# A nanobody interface on ribosomal protein bS6

An isoleucine on a helix, next to a β-strand, marks this site on small ribosomal subunit protein bS6 from an unclassified member of candidate division Zixibacteria. The binder is a 112-residue nanobody. All structures and binding outcomes here are computed, not measured.

Target sequence: MRKYESTYILDPSLEANTIEERITKFNSTIISNGGNIIKLDRWGVRNLAYPIAGKSQGFYVLTLFEGKKETLVELERAYRLDEQVLRHLTIVLEKKQLKVLEKARESAPQA

Starting nanobody: EVQLVESGGGLVQAGGSLRLSCVASGIDFSKGMLAWYRQPPGNERDWVATILKDVTRLADSVKGRFTVSRDNAKNTLYLQMNSLEPEDTATYYCWDIYHDIWGQGTLVTVSS

The two are predicted to dock like this:
């Protein structure tokens, strides 16, 4: 089991229900393939550094999860097959990267 | 106001069973991604179970003994705990992952 940070960007014109269906599809892929979600953040609509498929904005979702190699393979396949995913990036988190994320999180508001 | 309220905890002898409930108000569980976590005394919070649509996953330490389910009509998440062991002693928390809301917890104590 390894920890991953996965960011994907959806078409910003999608209706809220369609966005939630995509989030559920990708989370189901993680769970069905031996993964567990640690954190899910909907960052929402953000400007893109440059246009993607004629879009200047995208709906960003960040997922922190742990899983097996198969978990990552199936998640990335699901991203590639979905026409509404404008971009995705998944990185593996090592202990030093987790410490950096923990320190950055200390500056964020928490309930 | 949005709230998650756990119930069903208590004192039980090893080998016994309990069913925990988590009732949501102010939000709809039917399409949610829901989880049970537990915090043993003096330890960090551990993942127990997750349910999303019809897909469930359980931690290896509870596989075959625990079952997670939900009743959408009652807006309630369940954790059925069988063959309880002293190591299952913990405060059990309900988490709505999509709304990032936790319940206050319900204490389960398993005596030998």
């Amino acid at each position: 089991m390894r920890k991953y940070e996965s960011t994907y960007i959806l078409d910003p014109s999608l209706e809220a229900n369609t966005i939630e269906e995509r989030i559920t599809k990708f989370n189901s892929t993680i769970i069905s393939n031996g993964g567990n979600i640690i954190k899910l953040d909907r960052w929402g609509v953000r400007n893109l550094a440059y246009p993607i498929a004629g879009k200047s904005q995208g709906f960003y979702v960040l997922t922190l999860f742990e899983g097996k190699k198969e978990t990552l393979v199936e998640l990335e396949r699901a991203y590639r097959l979905d026409e509404q995913v404008l971009r995705h990036l998944t990185i593996v988190l090592e202990k030093k990267q987790l410490k950096v994320l923990e320190k950055a999180r200390e500056s964020a508001p928490q309930a | 106001e949005v709230q998650l309220v756990e119930s069903g905890g208590g004192l039980v002898q090893a080998g016994g069973s309990l069913r925990l409930s988590c009732v949501a108000s102010g939000i709809d569980f039917s399409k949610g991604m829901l989880a049970w976590y537990r915090q043993p005394p003096g330890n960090e919070r551990d993942w127990v179970a997750t349910i999303l649509k019809d897909v469930t996953r359980l931690a290896d330490s509870v596989k075959g003994r625990f079952t997670v389910s939900r009743d959408n009509a009652k807006n309630t998440l369940y954790l059925q705990m069988n063959s309880l062991e002293p190591e299952d002693t913990a405060t059990y928390y309900c988490w709505d992952i999509y709304h990032d809301i936790w319940g206050q917890g319900t204490l389960v104590t398993v005596s030998s």

Numbering is sequential along each chain and follows no antibody scheme. The isoleucine is target Ile31, initially touched by binder Met33 in the CDR1 loop and Leu52, Val55 and Arg57 in CDR2. In CDR3, Trp95 and Tyr98 reach the target's strand. Each mutant is made from the running best nanobody and compared with it.

## The loops along the helix

The first mutant changes leucine 52 to asparagine, lysine 53 to tyrosine and arginine 57 to glutamine. It is predicted to associate far less readily than the starting design. Originally, Leu52 lies against target Thr24, Asn27, Ser28 and Ile31, Lys53 touches target Thr24, and Arg57 hydrogen-bonds to the backbone of target Gly35. The mutant has no reliable pose. Losing nonpolar cover on the helix may contribute, but no mutation can be singled out.

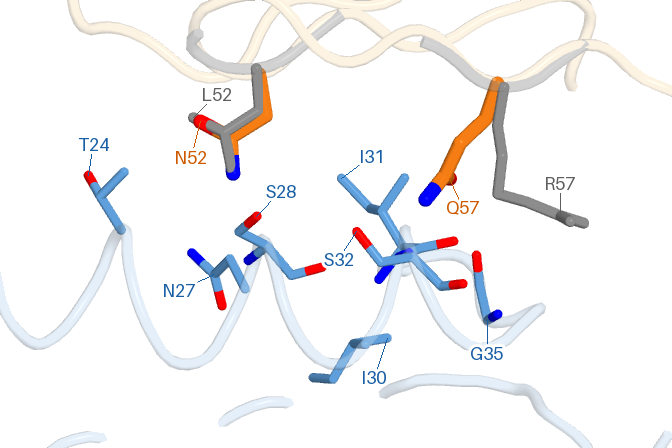
Leucine 52 to asparagine and arginine 57 to glutamine on the earlier pose, with old side chains gray, new ones orange, and target residues including Thr24, Ile31 and Gly35 blue. The close-ups each come from a single predicted structure, whose polar contacts are dashed; the description keeps to bonds found in a majority of the models.

Consider threonine 50 to leucine, leucine 52 to phenylalanine and tyrosine 98 to aspartate. Together they greatly hurt predicted binding. Binder Thr50 only grazes target Ile31 and Asn36, whereas Tyr98 rests on target Ile23 and Leu40 and hydrogen-bonds to Thr24 and Asn27. Aspartate could put charge beside nonpolar surface while the larger CDR2 residues crowd the helix, though no convincing complex emerges to show it.

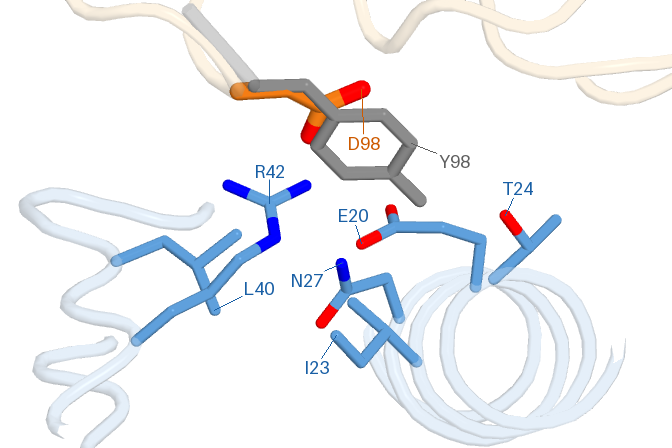
Tyrosine 98 to aspartate, overlaid on the earlier pose near target Ile23, Asn27 and Leu40.

With leucine 52 to tyrosine alone, one would expect weaker binding than with the running best. Leucine's fit between target Thr24 and Ile31 gives way to an uncertain placement. A long, rigid ring probably suits this surface less well than a compact aliphatic branch.

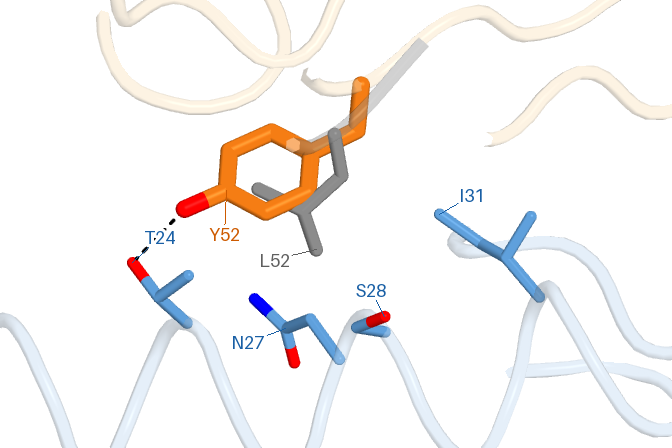
Leucine 52 to tyrosine beside target Thr24, Asn27, Ser28 and Ile31.

The computed effect of tyrosine 98 to serine on binding is negative, and the pose becomes unreliable. Serine keeps a hydroxyl but lacks the ring, so it is probably too short to bridge target Asn27 on the helix and Leu40 on the strand.

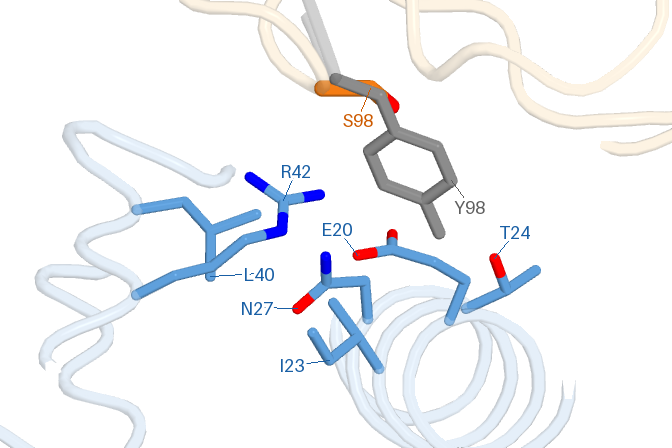
Tyrosine 98 to serine near target Ile23, Thr24, Asn27 and Leu40.

As a result of leucine 52 to glutamate, arginine 57 to glycine and isoleucine 97 to leucine, predicted affinity falls. The new contacts are unresolved. Glutamate would bring charge near target Ile31, and glycine removes a side chain that covers it. Binder Ile97, in CDR3, only brushes target Ile37 and Leu40 at this stage. The three effects cannot be separated.

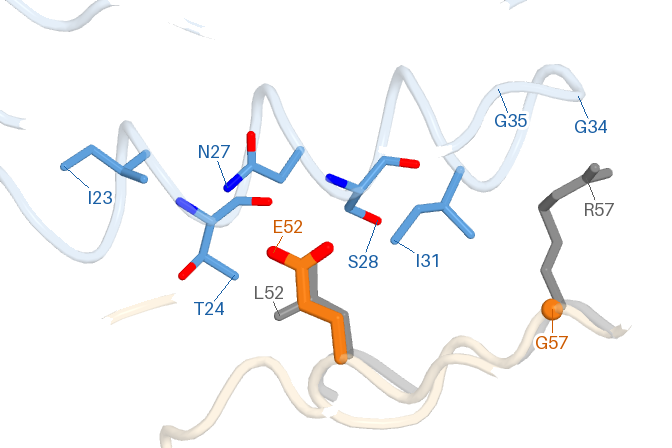
Leucine 52 to glutamate and arginine 57 to glycine on the earlier pose, near target Asn27, Ile31 and Gly35.

## The helix end and the glycine turn

Note that valine 55 to tryptophan is expected to weaken the complex. The small valine sits against target Ile31, and the mutant finds no dependable pose, perhaps because the indole is too bulky. The starting design remains the running best.

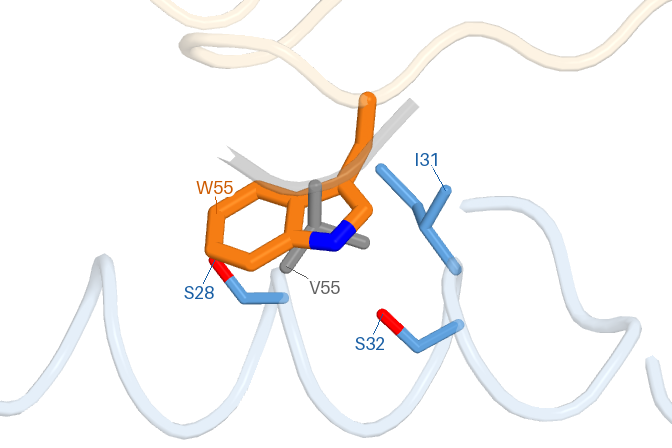
Valine 55 to tryptophan beside target Ser28, Ile31 and Ser32.

The arginine 57 to asparagine mutant is predicted to associate more readily than the running best, and replaces it. Asparagine gives up arginine's contact with target Ile31 but still touches Gly34 and hydrogen-bonds to the Gly35 backbone. Binder Val55 also gains contact with target Ser32. The shorter hydrogen-bond donor may let CDR2 settle against the helix end.

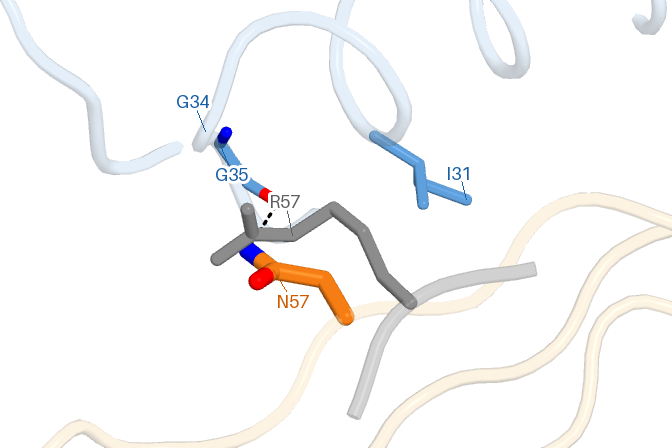
Arginine 57 to asparagine beside target Ile31, Gly34 and Gly35.

Consider methionine 33 to leucine, lysine 53 to glutamate and asparagine 57 back to arginine. The combination greatly helps predicted binding and becomes the running best. Where Met33 touches target Asn27, Ile31 and Ile37, leucine touches only Ile37. Binder Glu53 meets target Thr24 as lysine does, so the contacts reveal no role for the charge reversal.

The restored Arg57 covers target Ile31 and hydrogen-bonds to Asn36 and the backbones of Gly34 and Gly35. Meanwhile, binder Trp47 and Thr50 lose hydrogen bonds to target Asn36, and Leu52 leaves target Ser28. Since asparagine outperforms arginine in the earlier background, the gain probably depends on Leu33, Glu53 or their interplay with Arg57.

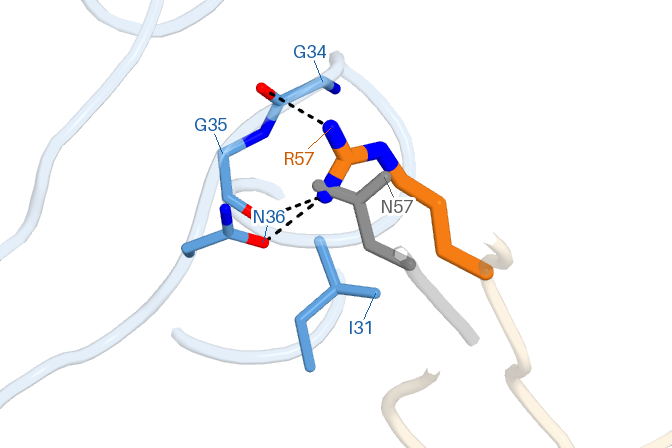
Asparagine 57 to arginine beside target Ile31, Gly34, Gly35 and Asn36.

## Where helix meets strand

With leucine 33 to phenylalanine, one would expect much weaker binding than with the running best. Leucine rests on target Ile37, while the mutant cannot be placed with confidence. Both methionine and leucine are accommodated here, which suggests room for an aliphatic chain but not a broad ring.

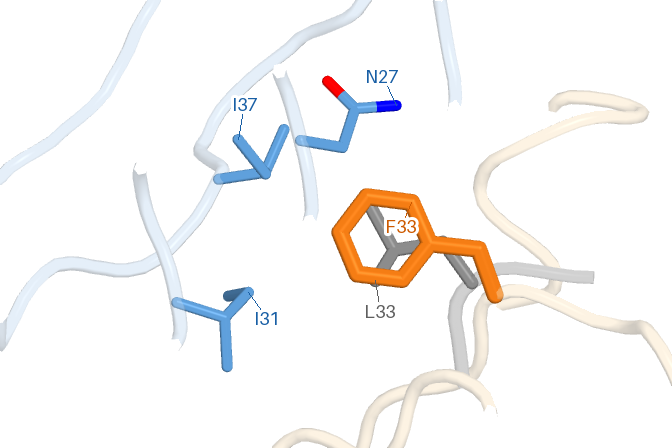
Leucine 33 to phenylalanine among target Asn27, Ile31 and Ile37.

The modelled effect of valine 55 to proline on binding is strongly negative. No well-defined contact replaces valine's with target Ile31. Proline is similar in size, but it restricts the backbone and lacks an amide hydrogen, so it may distort CDR2.

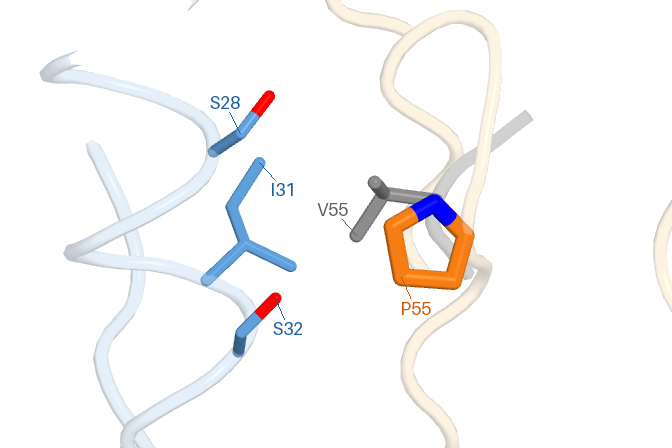
Valine 55 to proline, overlaid on the earlier pose near target Ser28, Ile31 and Ser32.

As a result of tyrosine 98 to proline, much predicted affinity is lost. In the running best, the tyrosine hydrogen-bonds to target Asn27 and leans on Leu40. The mutant has no settled pose. As with serine, losing this bridge is a likely cause, and proline may also bend CDR3.

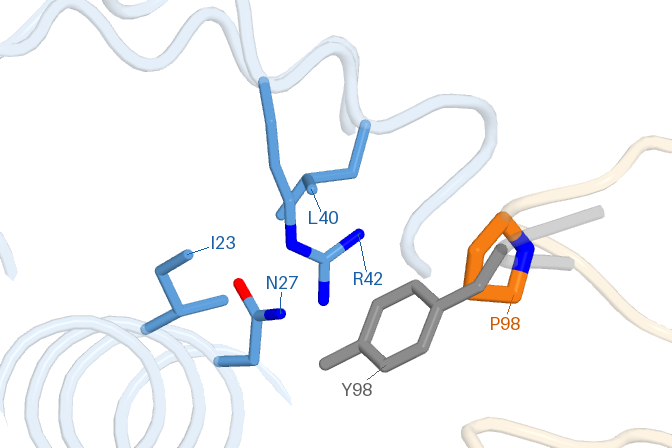
Tyrosine 98 to proline on the earlier pose, near target Asn27 and Leu40.

## CDR3 along the strand

Note that tryptophan 95 to leucine is expected to leave the complex about as strong as before, and it is not carried forward. Tryptophan lies against target Ile38, whereas leucine makes no consistent target contact. Elsewhere, binder Ile97 gains contact with target Lys39, and binder Asp100 forms a salt bridge to that lysine. Target Asn36 trades its hydrogen bond with binder Arg57 for one with framework Trp47. These adjustments may offset the missing ring.

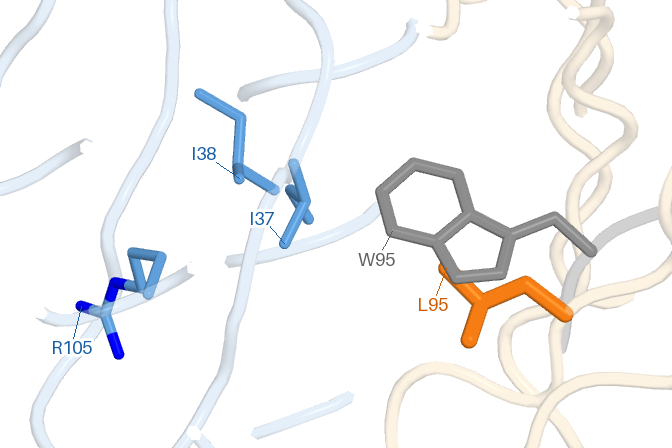
Tryptophan 95 to leucine near target Ile37, Ile38 and Arg105.

The isoleucine 97 to aspartate mutant is predicted to associate far less readily than the running best. Ile97 by now sits against target Ile37, and replacing it leaves no credible pose. A carboxylate there would probably shed water without finding a polar partner in return.

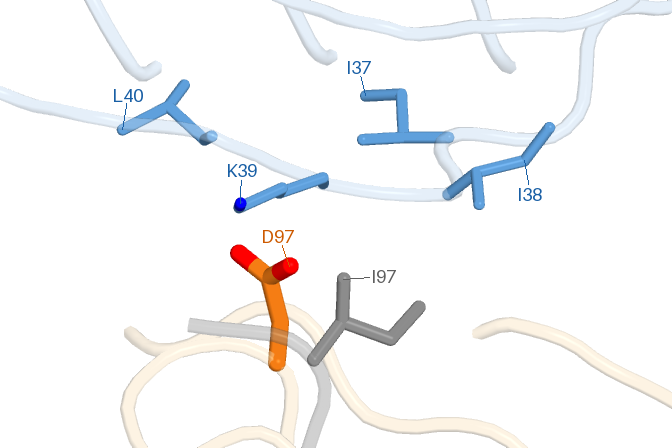
Isoleucine 97 to aspartate on the earlier pose, along target Ile37 through Leu40.

Consider leucine 33 to serine, leucine 52 to asparagine and isoleucine 97 to glutamine. They severely hurt predicted binding, and the placement becomes uncertain. Binder Leu33 and Ile97 normally share target Ile37, while Leu52 covers target Thr24, Asn27 and Ile31. Making all three polar plausibly strips hydrophobic contact from both strand and helix, although each mutation's share is unknown.

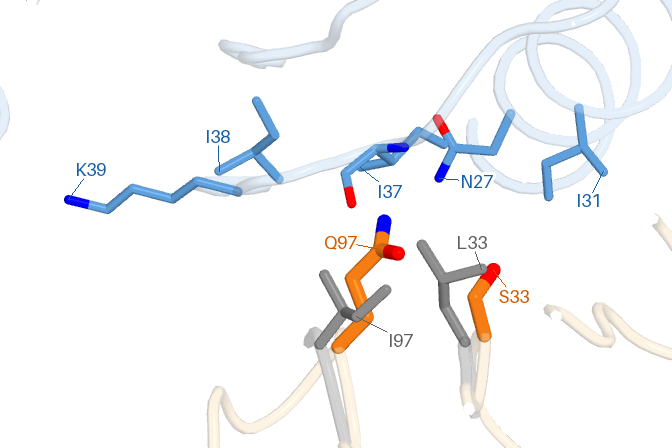
Isoleucine 97 to glutamine and leucine 33 to serine on the earlier pose, near target Ile31, Ile37 and Ile38.

With aspartate 100 to glutamine, one would expect tighter binding, and this mutant becomes the running best. Aspartate forms a salt bridge with target Arg105. Glutamine instead hydrogen-bonds to the backbone of target Ile38 and lies against Lys39, while binder Ile97 gains contact with target Ile38. The longer, neutral amide appears to seat CDR3 on the strand well enough to outweigh the lost charge pair.

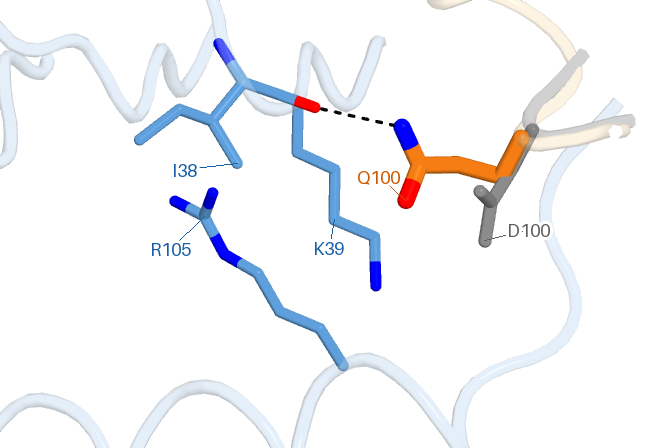
Aspartate 100 to glutamine near target Ile38, Lys39 and Arg105.

The computed effect of isoleucine 97 to proline on binding is strongly negative. Isoleucine now spans target Ile37 and Ile38, and the mutant yields no trustworthy pose. Proline probably offers less nonpolar reach and may misalign neighbouring binder Tyr98.

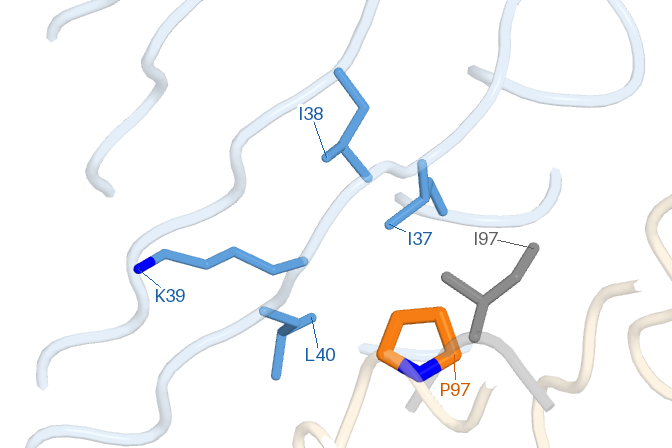
Isoleucine 97 to proline, overlaid on the earlier pose along target Ile37 through Leu40.

## The whole interface

The best design overall carries methionine 33 to leucine, lysine 53 to glutamate and aspartate 100 to glutamine. Its interface is confidently modelled, and its predicted binding is far better than the starting design's.

Final nanobody: EVQLVESGGGLVQAGGSLRLSCVASGIDFSKGLLAWYRQPPGNERDWVATILEDVTRLADSVKGRFTVSRDNAKNTLYLQMNSLEPEDTATYYCWDIYHQIWGQGTLVTVSS

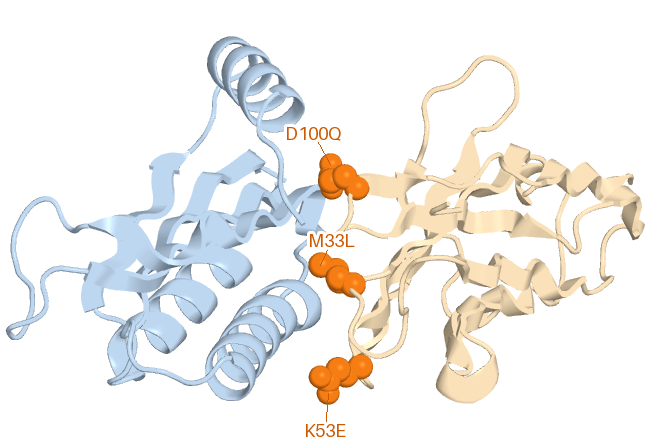
The final complex, with the target pale blue, the binder pale orange and side chains that differ from the start as orange spheres.

The predictions favor compact aliphatic side chains over the target's isoleucines: binder Leu52 and Val55 on target Ile31, Leu33 on target Ile37, and Ile97 across target Ile37 and Ile38. They also favor tyrosine at binder position 98, linking target Asn27 and Leu40.

Around that core, they favor polar groups that reach the target's backbone. Binder Gln100 does this at the strand, and either arginine or asparagine at binder position 57 does it at the glycine turn. Binder Glu53 belongs to the best combination but is never tested alone, and position 95 tolerates leucine in place of tryptophan.

In the binder, the predictions argue against aromatic rings at 33, 52 and 55, proline at 55, 97 and 98, negative charge at 97, a small residue at 98, and making several core positions polar at once.